Minibinder design against a bacterial RelE/ParE family toxin

The target is a bacterial type II toxin-antitoxin system RelE/ParE family toxin.

Target sequence: MKLVIVPPALAELQDAADHYALQGGIKLGADFVAEFERVANLLLTIPQLGSPAHGARRYFMSKFPYCVIYQVIPDEVRILAVAHQRRRPGYWRGRNTKI

Starting binder sequence: NEKLREILLEFHEFLNEAQEDLFKIYEKYKNKVDPGLMKKIYEEVKSAIVKGKEILEEMLIELAQ

In silico complex, binder last:
Amino acid sequence: MKLVIVPPALAELQDAADHYALQGGIKLGADFVAEFERVANLLLTIPQLGSPAHGARRYFMSKFPYCVIYQVIPDEVRILAVAHQRRRPGYWRGRNTKI
Amino acid sequence: NEKLREILLEFHEFLNEAQEDLFKIYEKYKNKVDPGLMKKIYEEVKSAIVKGKEILEEMLIELAQ
């Protein structure tokens, strides 16, 4: 099982980590990344853990008001979004298009 | 073990959806009546939901081994 983070989701992860680093210091930004990594590893172990949503699955982070939006395809967990909970549900539709 | 795994996933899905629903309630009321109290209720209830999710996740990881 492989983890793939699509470019828009990687940008969202980086932007969120930067946001927390500016708000609460470098350690808080690092804590966001660590929480994402914990969630990603959890989803690789138990891909069905997230709730179905708009053709994907959502897992709500424990420590931050963010959710991880992903899909499960053969041998892959694909991260489509790292979304603040205030974002409009389903804004990530179309990110599963491969080039 | 497969039936137990499915039951644990059902409990986890309930808590995962409850976490979203709790956030929506908080966002709706956070600045309306008593913002300090609303924030406290949100944080305490979220903490309980998160604890439940963590317990279930540990059990699910053990079953996968």

All structures here are computed models of the complex, and all binding outcomes are predictions drawn from them, not measurements.

The first round tries L60E, in the binder's second helix. Basically, it pushes predicted binding far downward. L60 rests against I46 in a target loop, and with glutamate there the binder has no reliably modelled placement. The likely cause is that a charge has to give up water to sit against a nonpolar partner. The starting design remains the parent.

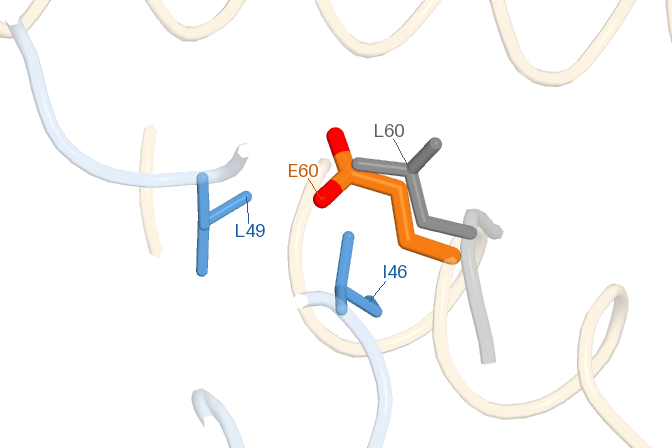
L60E beside target I46 and L49, with the old side chain in gray, the new one in orange and target residues in blue. In every panel, a dashed line is a polar contact in that particular model; the text follows the consensus of the predictions, so the two can differ.

With R5Q, early in the first helix, affinity will probably stay about where it is. R5 donates a hydrogen bond to target Q48, while glutamine finds no lasting partner. That bond seems dispensable, at least with glutamine in place. The replacement is not kept.

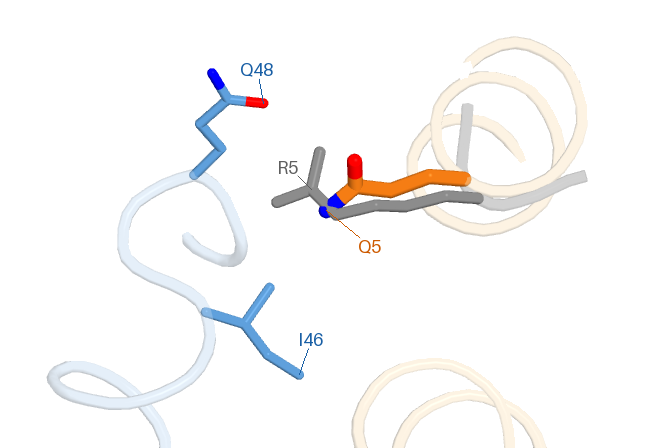
R5Q with target I46 and Q48.

Following A64E, near the end of the second helix, the target is predicted to be bound better than by the parent. Alanine makes no steady contact, and the longer glutamate just grazes target T45. So light a touch hardly explains the gain. The design with E64 becomes the parent.

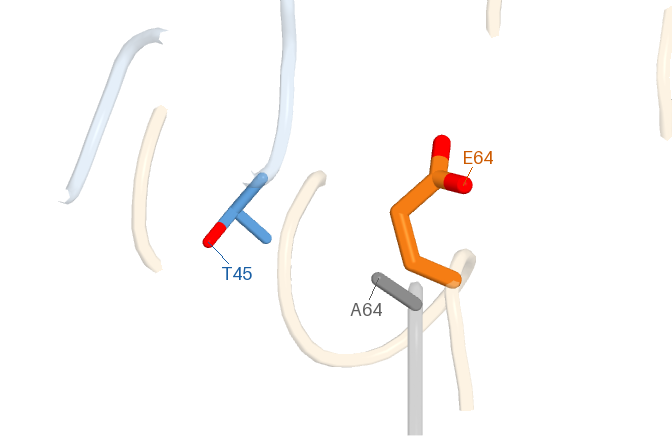
A64E with target T45.

There is reason to expect that E43K, in the second helix, makes binding weaker. Neither side chain has a steady hold on the target, so contacts do not explain the loss. Reversing the charge could disturb the binder's own helices or its longer-range attraction to the target, but both are conjecture. E43 stays.

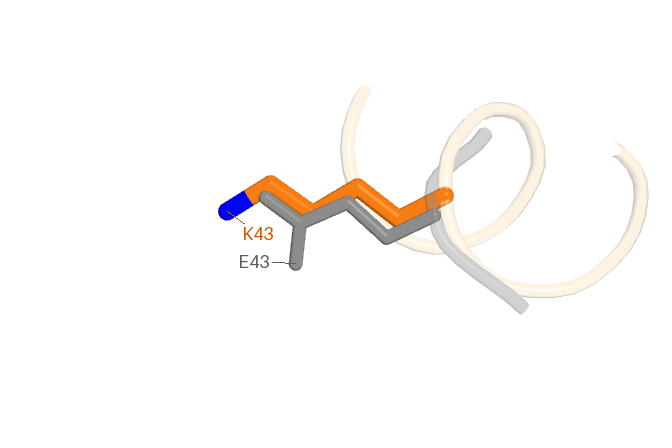
E43K, with no target residue close enough to be drawn.

For N16V, in the first helix, the predicted effect on binding is strongly unfavorable. N16 hydrogen-bonds to target S51 and to the backbone of target R58 and F60, all in strands. Its amide can both donate and accept hydrogen bonds, whereas valine can do neither and is also less suited to a helix. The variant yields no dependable model of the complex and is dropped.

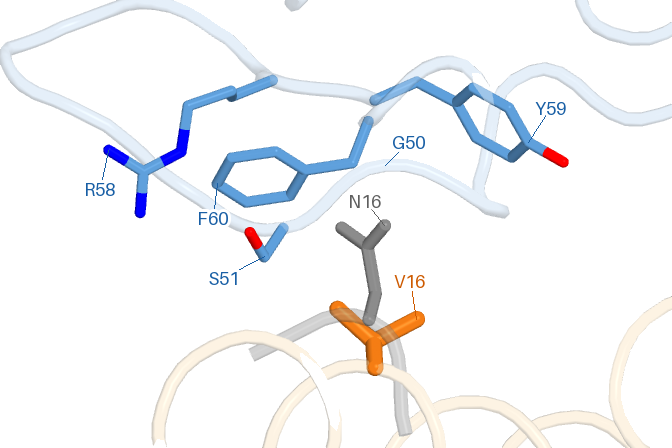
N16V with target G50, S51, R58, Y59 and F60.

Basically, E57W in the second helix sends modelled binding sharply down. In the parent, E57 lies against target L42, L49 and Y59 and hydrogen-bonds to Y59. With tryptophan, the binder cannot be placed with confidence. The site looks hydrophobic, but a bulky ring may not fit it and cannot accept a hydrogen bond as the carboxylate does. E57 stays.

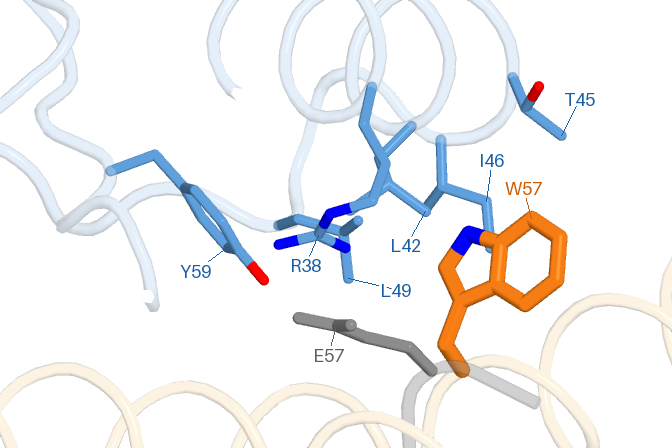
E57W with target R38, L42, T45, I46, L49 and Y59.

In the event of F23H, in the first helix, affinity will probably decrease. F23 lies across target Q85 and R86, while histidine keeps only Q85. Further along the helix, binder E13 gains a hydrogen bond to target S51, and N16 gains one to the backbone of target L49. Meanwhile binder L9 loses target L49, and H12 loses both its bond to the L49 backbone and its contact with target Y59. A smaller, more polar ring probably covers the Q85–R86 loop less well and lets the helix shift. The parent is unchanged.

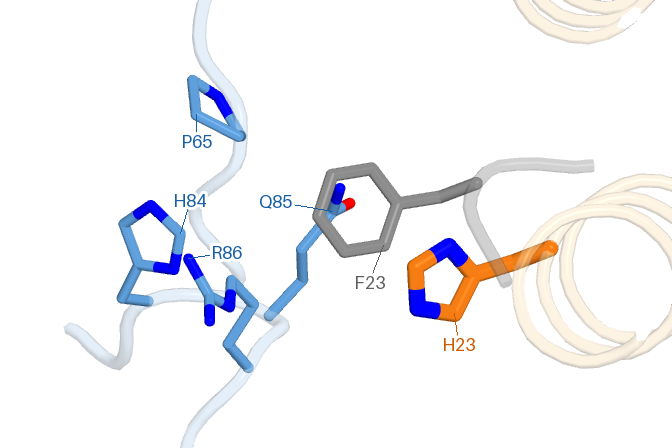
F23H with target P65, H84, Q85 and R86.

Following E57K, the target is expected to be bound far worse than by the parent. No convincing arrangement of the complex emerges to replace the glutamate's packing and its hydrogen bond to target Y59. Lysine cannot accept that bond, and it brings positive charge near target R38, which forms a salt bridge with E57 in the starting model. The replacement is set aside.

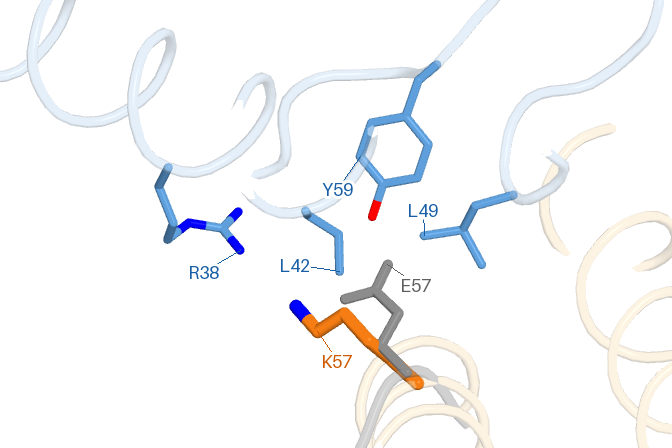
E57K with target R38, L42, L49 and Y59.

There is reason to expect that R5T weakens binding. The hydrogen bond to target Q48 disappears, and threonine makes no steady contact of its own. Glutamine loses the same bond without a predicted penalty, so that loss alone is a poor explanation. A short, branched side chain may instead support the start of the helix less well. R5 stays.

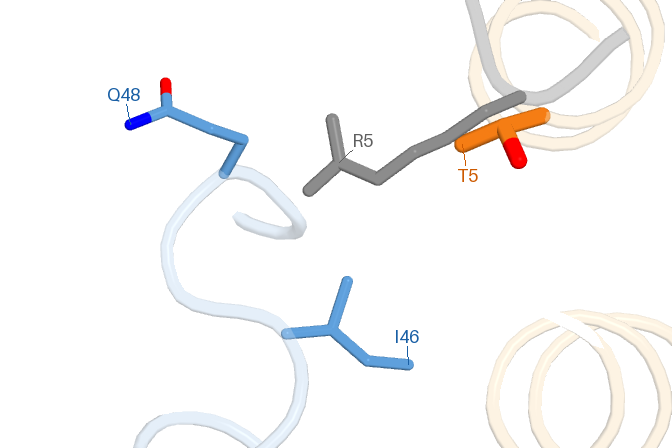
R5T with target I46 and Q48.

N16R comes out as strongly unfavorable for predicted binding. As with valine, the binder has no well-defined position on the target. Arginine offers hydrogen-bond donors, but it is probably too long to use them where asparagine meets target S51 and the backbone of R58 and F60. Polarity alone does not appear to be enough, and N16 is retained.

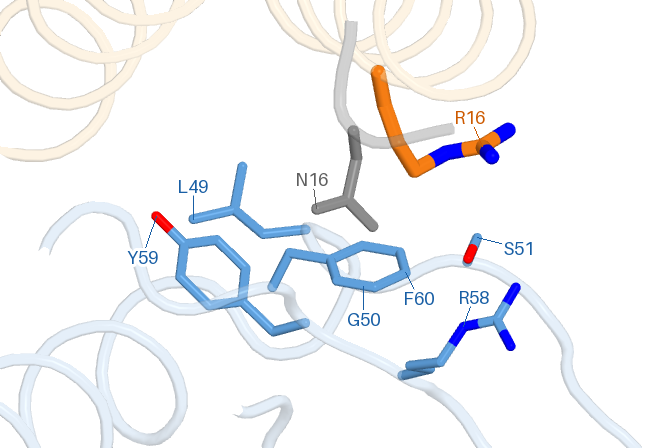
N16R with target L49, G50, S51, R58, Y59 and F60.

Basically, E57M drives predicted binding far lower. Methionine is flexible and close to glutamate in size, and it could in principle pack against target L42, L49 and Y59, yet no trustworthy complex results. Taken with tryptophan and lysine, this suggests that the site needs the carboxylate, with its bond to Y59 and its negative charge near R38. The parent keeps E57.

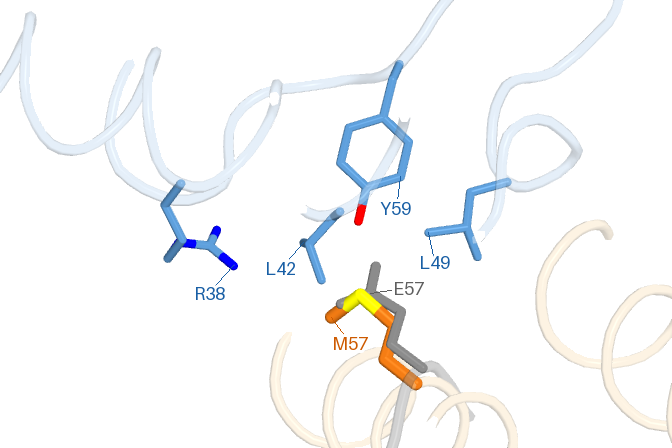
E57M with target R38, L42, L49 and Y59.

With E64H, affinity will probably fall. Histidine settles against target T45, which glutamate only brushes, so closer contact does not bring a better prediction. Since glutamate does better than both alanine and histidine, its negative charge may be what helps, though the contacts do not show how. E64 stays.

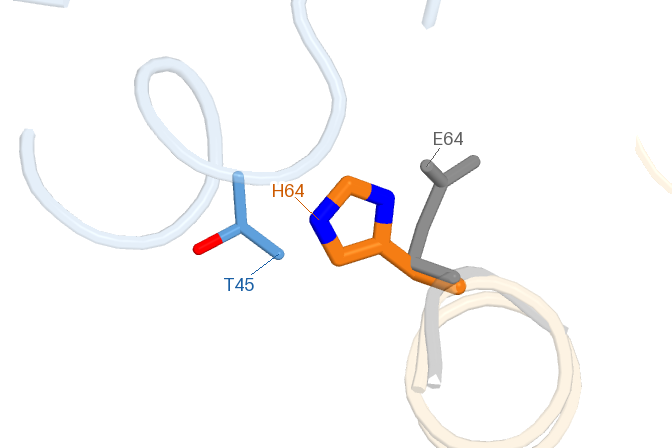
E64H with target T45.

Following E13M, in the first helix, the model has the target bound better than by the parent. E13 only skims target S51 and P52, whereas methionine packs against P52. A flexible nonpolar side chain is a natural partner for a proline ring, and it probably covers that surface at less cost than a charged group. M13 joins E64 in the new parent.

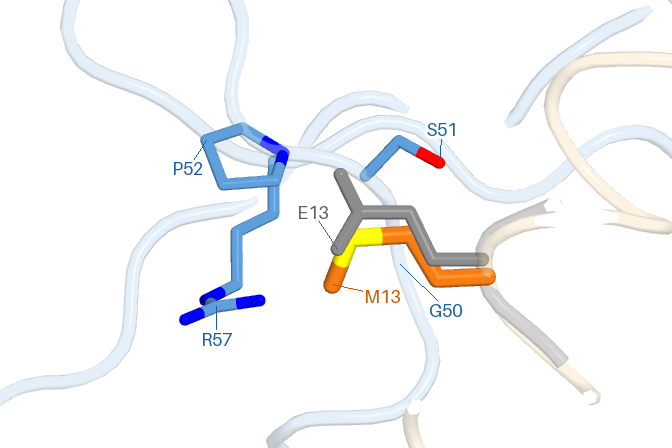
E13M with target G50, S51, P52 and R57.

There is reason to expect that N16A makes binding much weaker. Alanine loses the hydrogen bonds to target S51, R58 and F60 and makes no steady contact. Binder E20 picks up a bond to S51 and E64 settles onto target T45, but binder L9, H12 and E17 lose their packing on target L49, Y59 and S51, respectively. Alanine is small and favors helices, so crowding or helix strain is an unlikely cause. The missing amide is the simplest explanation for all the replacements tried here, and N16 stays.

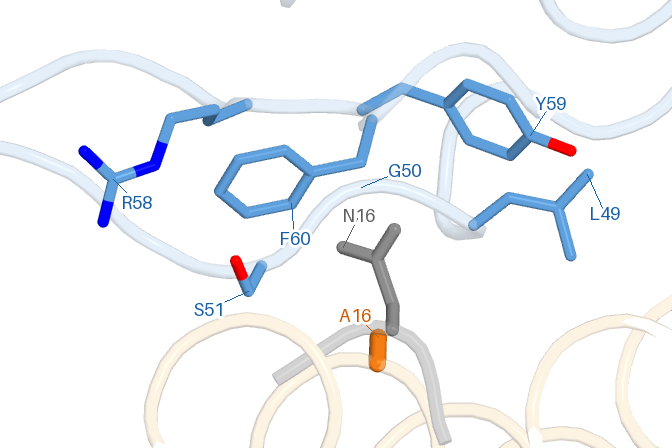
N16A with target L49, G50, S51, R58, Y59 and F60.

For L9W, in the first helix, the computed effect on binding is heavily unfavorable. Leucine fits against target Q48 and L49, while tryptophan makes only glancing contact with Q48. Binder R5 also loses its bond to Q48, H12 its bond to the target L49 backbone, and E17 its packing on target S51. The ring is probably too large to seat here and dislodges its neighbors. It is not carried forward.

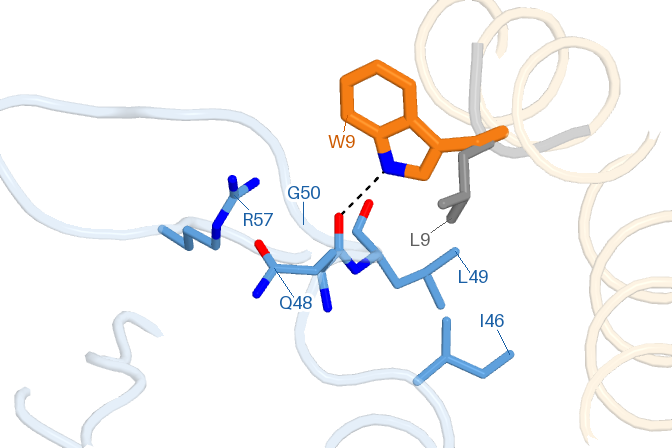
L9W with target I46, Q48, L49, G50 and R57.

Basically, E54K in the second helix leaves predicted binding about where it is. Neither residue makes a steady target contact, as fits a position facing solvent. The contrast with E43K shows that the same charge reversal need not have the same effect at every position outside the interface. The parent keeps E54.

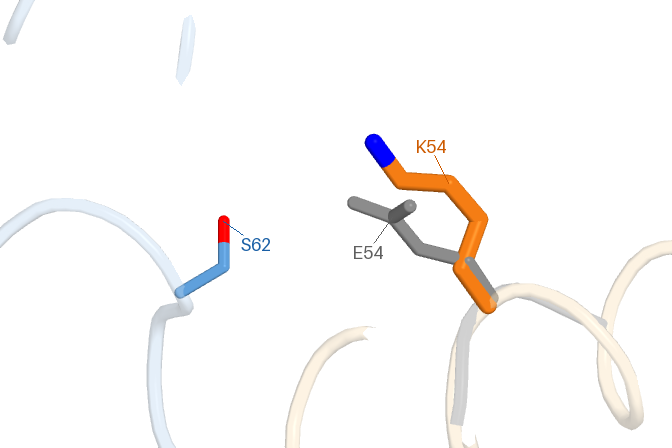
E54K with target S62.

In the event of E20Y, in the first helix, affinity will probably increase. E20 forms a salt bridge with target R58 and packs against target F60. Tyrosine gives up the bridge and lies against both residues, as suits an aromatic ring beside an arginine and a phenylalanine. Binder E17, a turn away, takes over the salt bridge to R58 and gains a hydrogen bond to target S51. The benefit may therefore come from adding packing while keeping the charge pair. Y20 joins M13 and E64 in the parent.

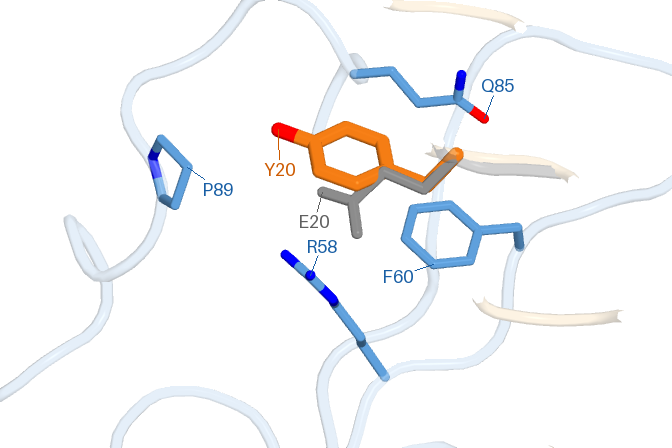
E20Y with target R58, F60, Q85 and P89.

Following Q19Y, in the first helix, the target is predicted to be bound far worse than by the parent. Like glutamine, tyrosine packs against target F60 and hydrogen-bonds to the backbone of target M61, so its own contacts do not explain the drop. Elsewhere, binder H12 loses its bond to the target L49 backbone, and M13 loses contact with target S51. The larger ring may hold its partners only by displacing the helix. Q19 stays.

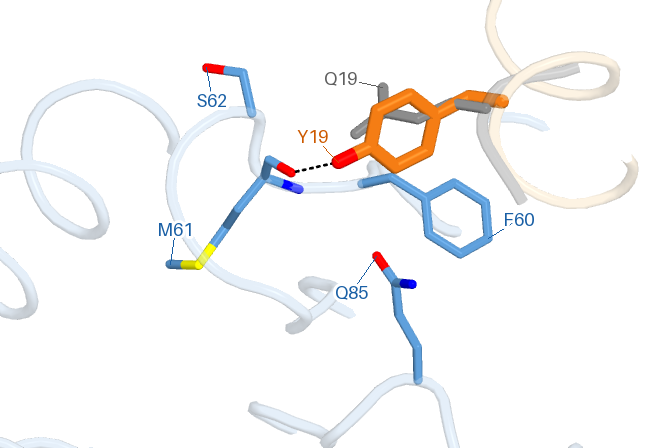
Q19Y with target F60, M61, S62 and Q85.

There is reason to expect that F23D makes binding far weaker. Aspartate hydrogen-bonds to target Q85, but it gives up phenylalanine's packing on Q85 and R86 and forms no salt bridge with that arginine. Together with the histidine result, this suggests that the loop favors a broad nonpolar face over a smaller polar partner. F23 stays.

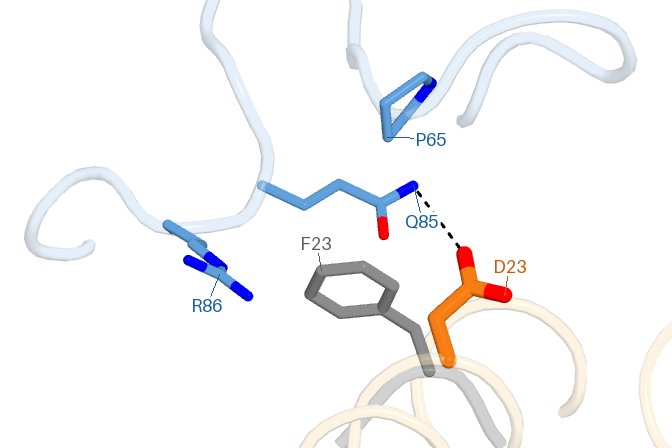
F23D with target P65, Q85 and R86.

The best design overall carries E13M, E20Y and A64E. Its interface is modelled with confidence, and it is predicted to bind far better than the starting design.

Final binder sequence: NEKLREILLEFHMFLNEAQYDLFKIYEKYKNKVDPGLMKKIYEEVKSAIVKGKEILEEMLIELEQ

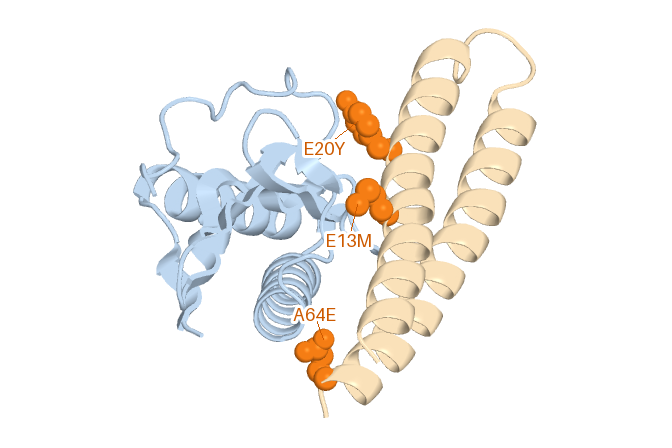
The whole final complex, with the target in pale blue, the binder in pale orange and the side chains that differ from the start as orange spheres.

The predictions favor a binder that keeps precise polar anchors within close-fitting packing. Position 16 calls for asparagine, whose short amide reaches target S51 and the backbone of R58 and F60. Position 57 calls for glutamate, bonded to target Y59 and lying against L42 and L49. Position 19 favors glutamine over a bulky ring beside target F60 and M61. Around these, the models favor leucine at 9 against target Q48 and L49, leucine at 60 against I46, and phenylalanine at 23 across Q85 and R86.

The predicted gains lie beside these anchors or at the rim: flexible, nonpolar methionine at 13 on target P52, aromatic tyrosine at 20 on target R58 and F60 with binder E17 supplying the salt bridge, and glutamate at 64 for reasons that remain unclear. Binder H12, E27, V50 and K53 also contact the target, but they are never replaced, so their preferences are unknown.

The predictions argue against replacing N16 or E57, putting large rings at 9 or 19, and placing acidic residues at 23 or 60. They also disfavor threonine at 5, lysine at 43 and histidine at 23 or 64, while tolerating glutamine at 5 and lysine at 54. A new contact is not enough by itself, and the models favor replacements that also leave the first helix seated along target L49, S51 and Y59.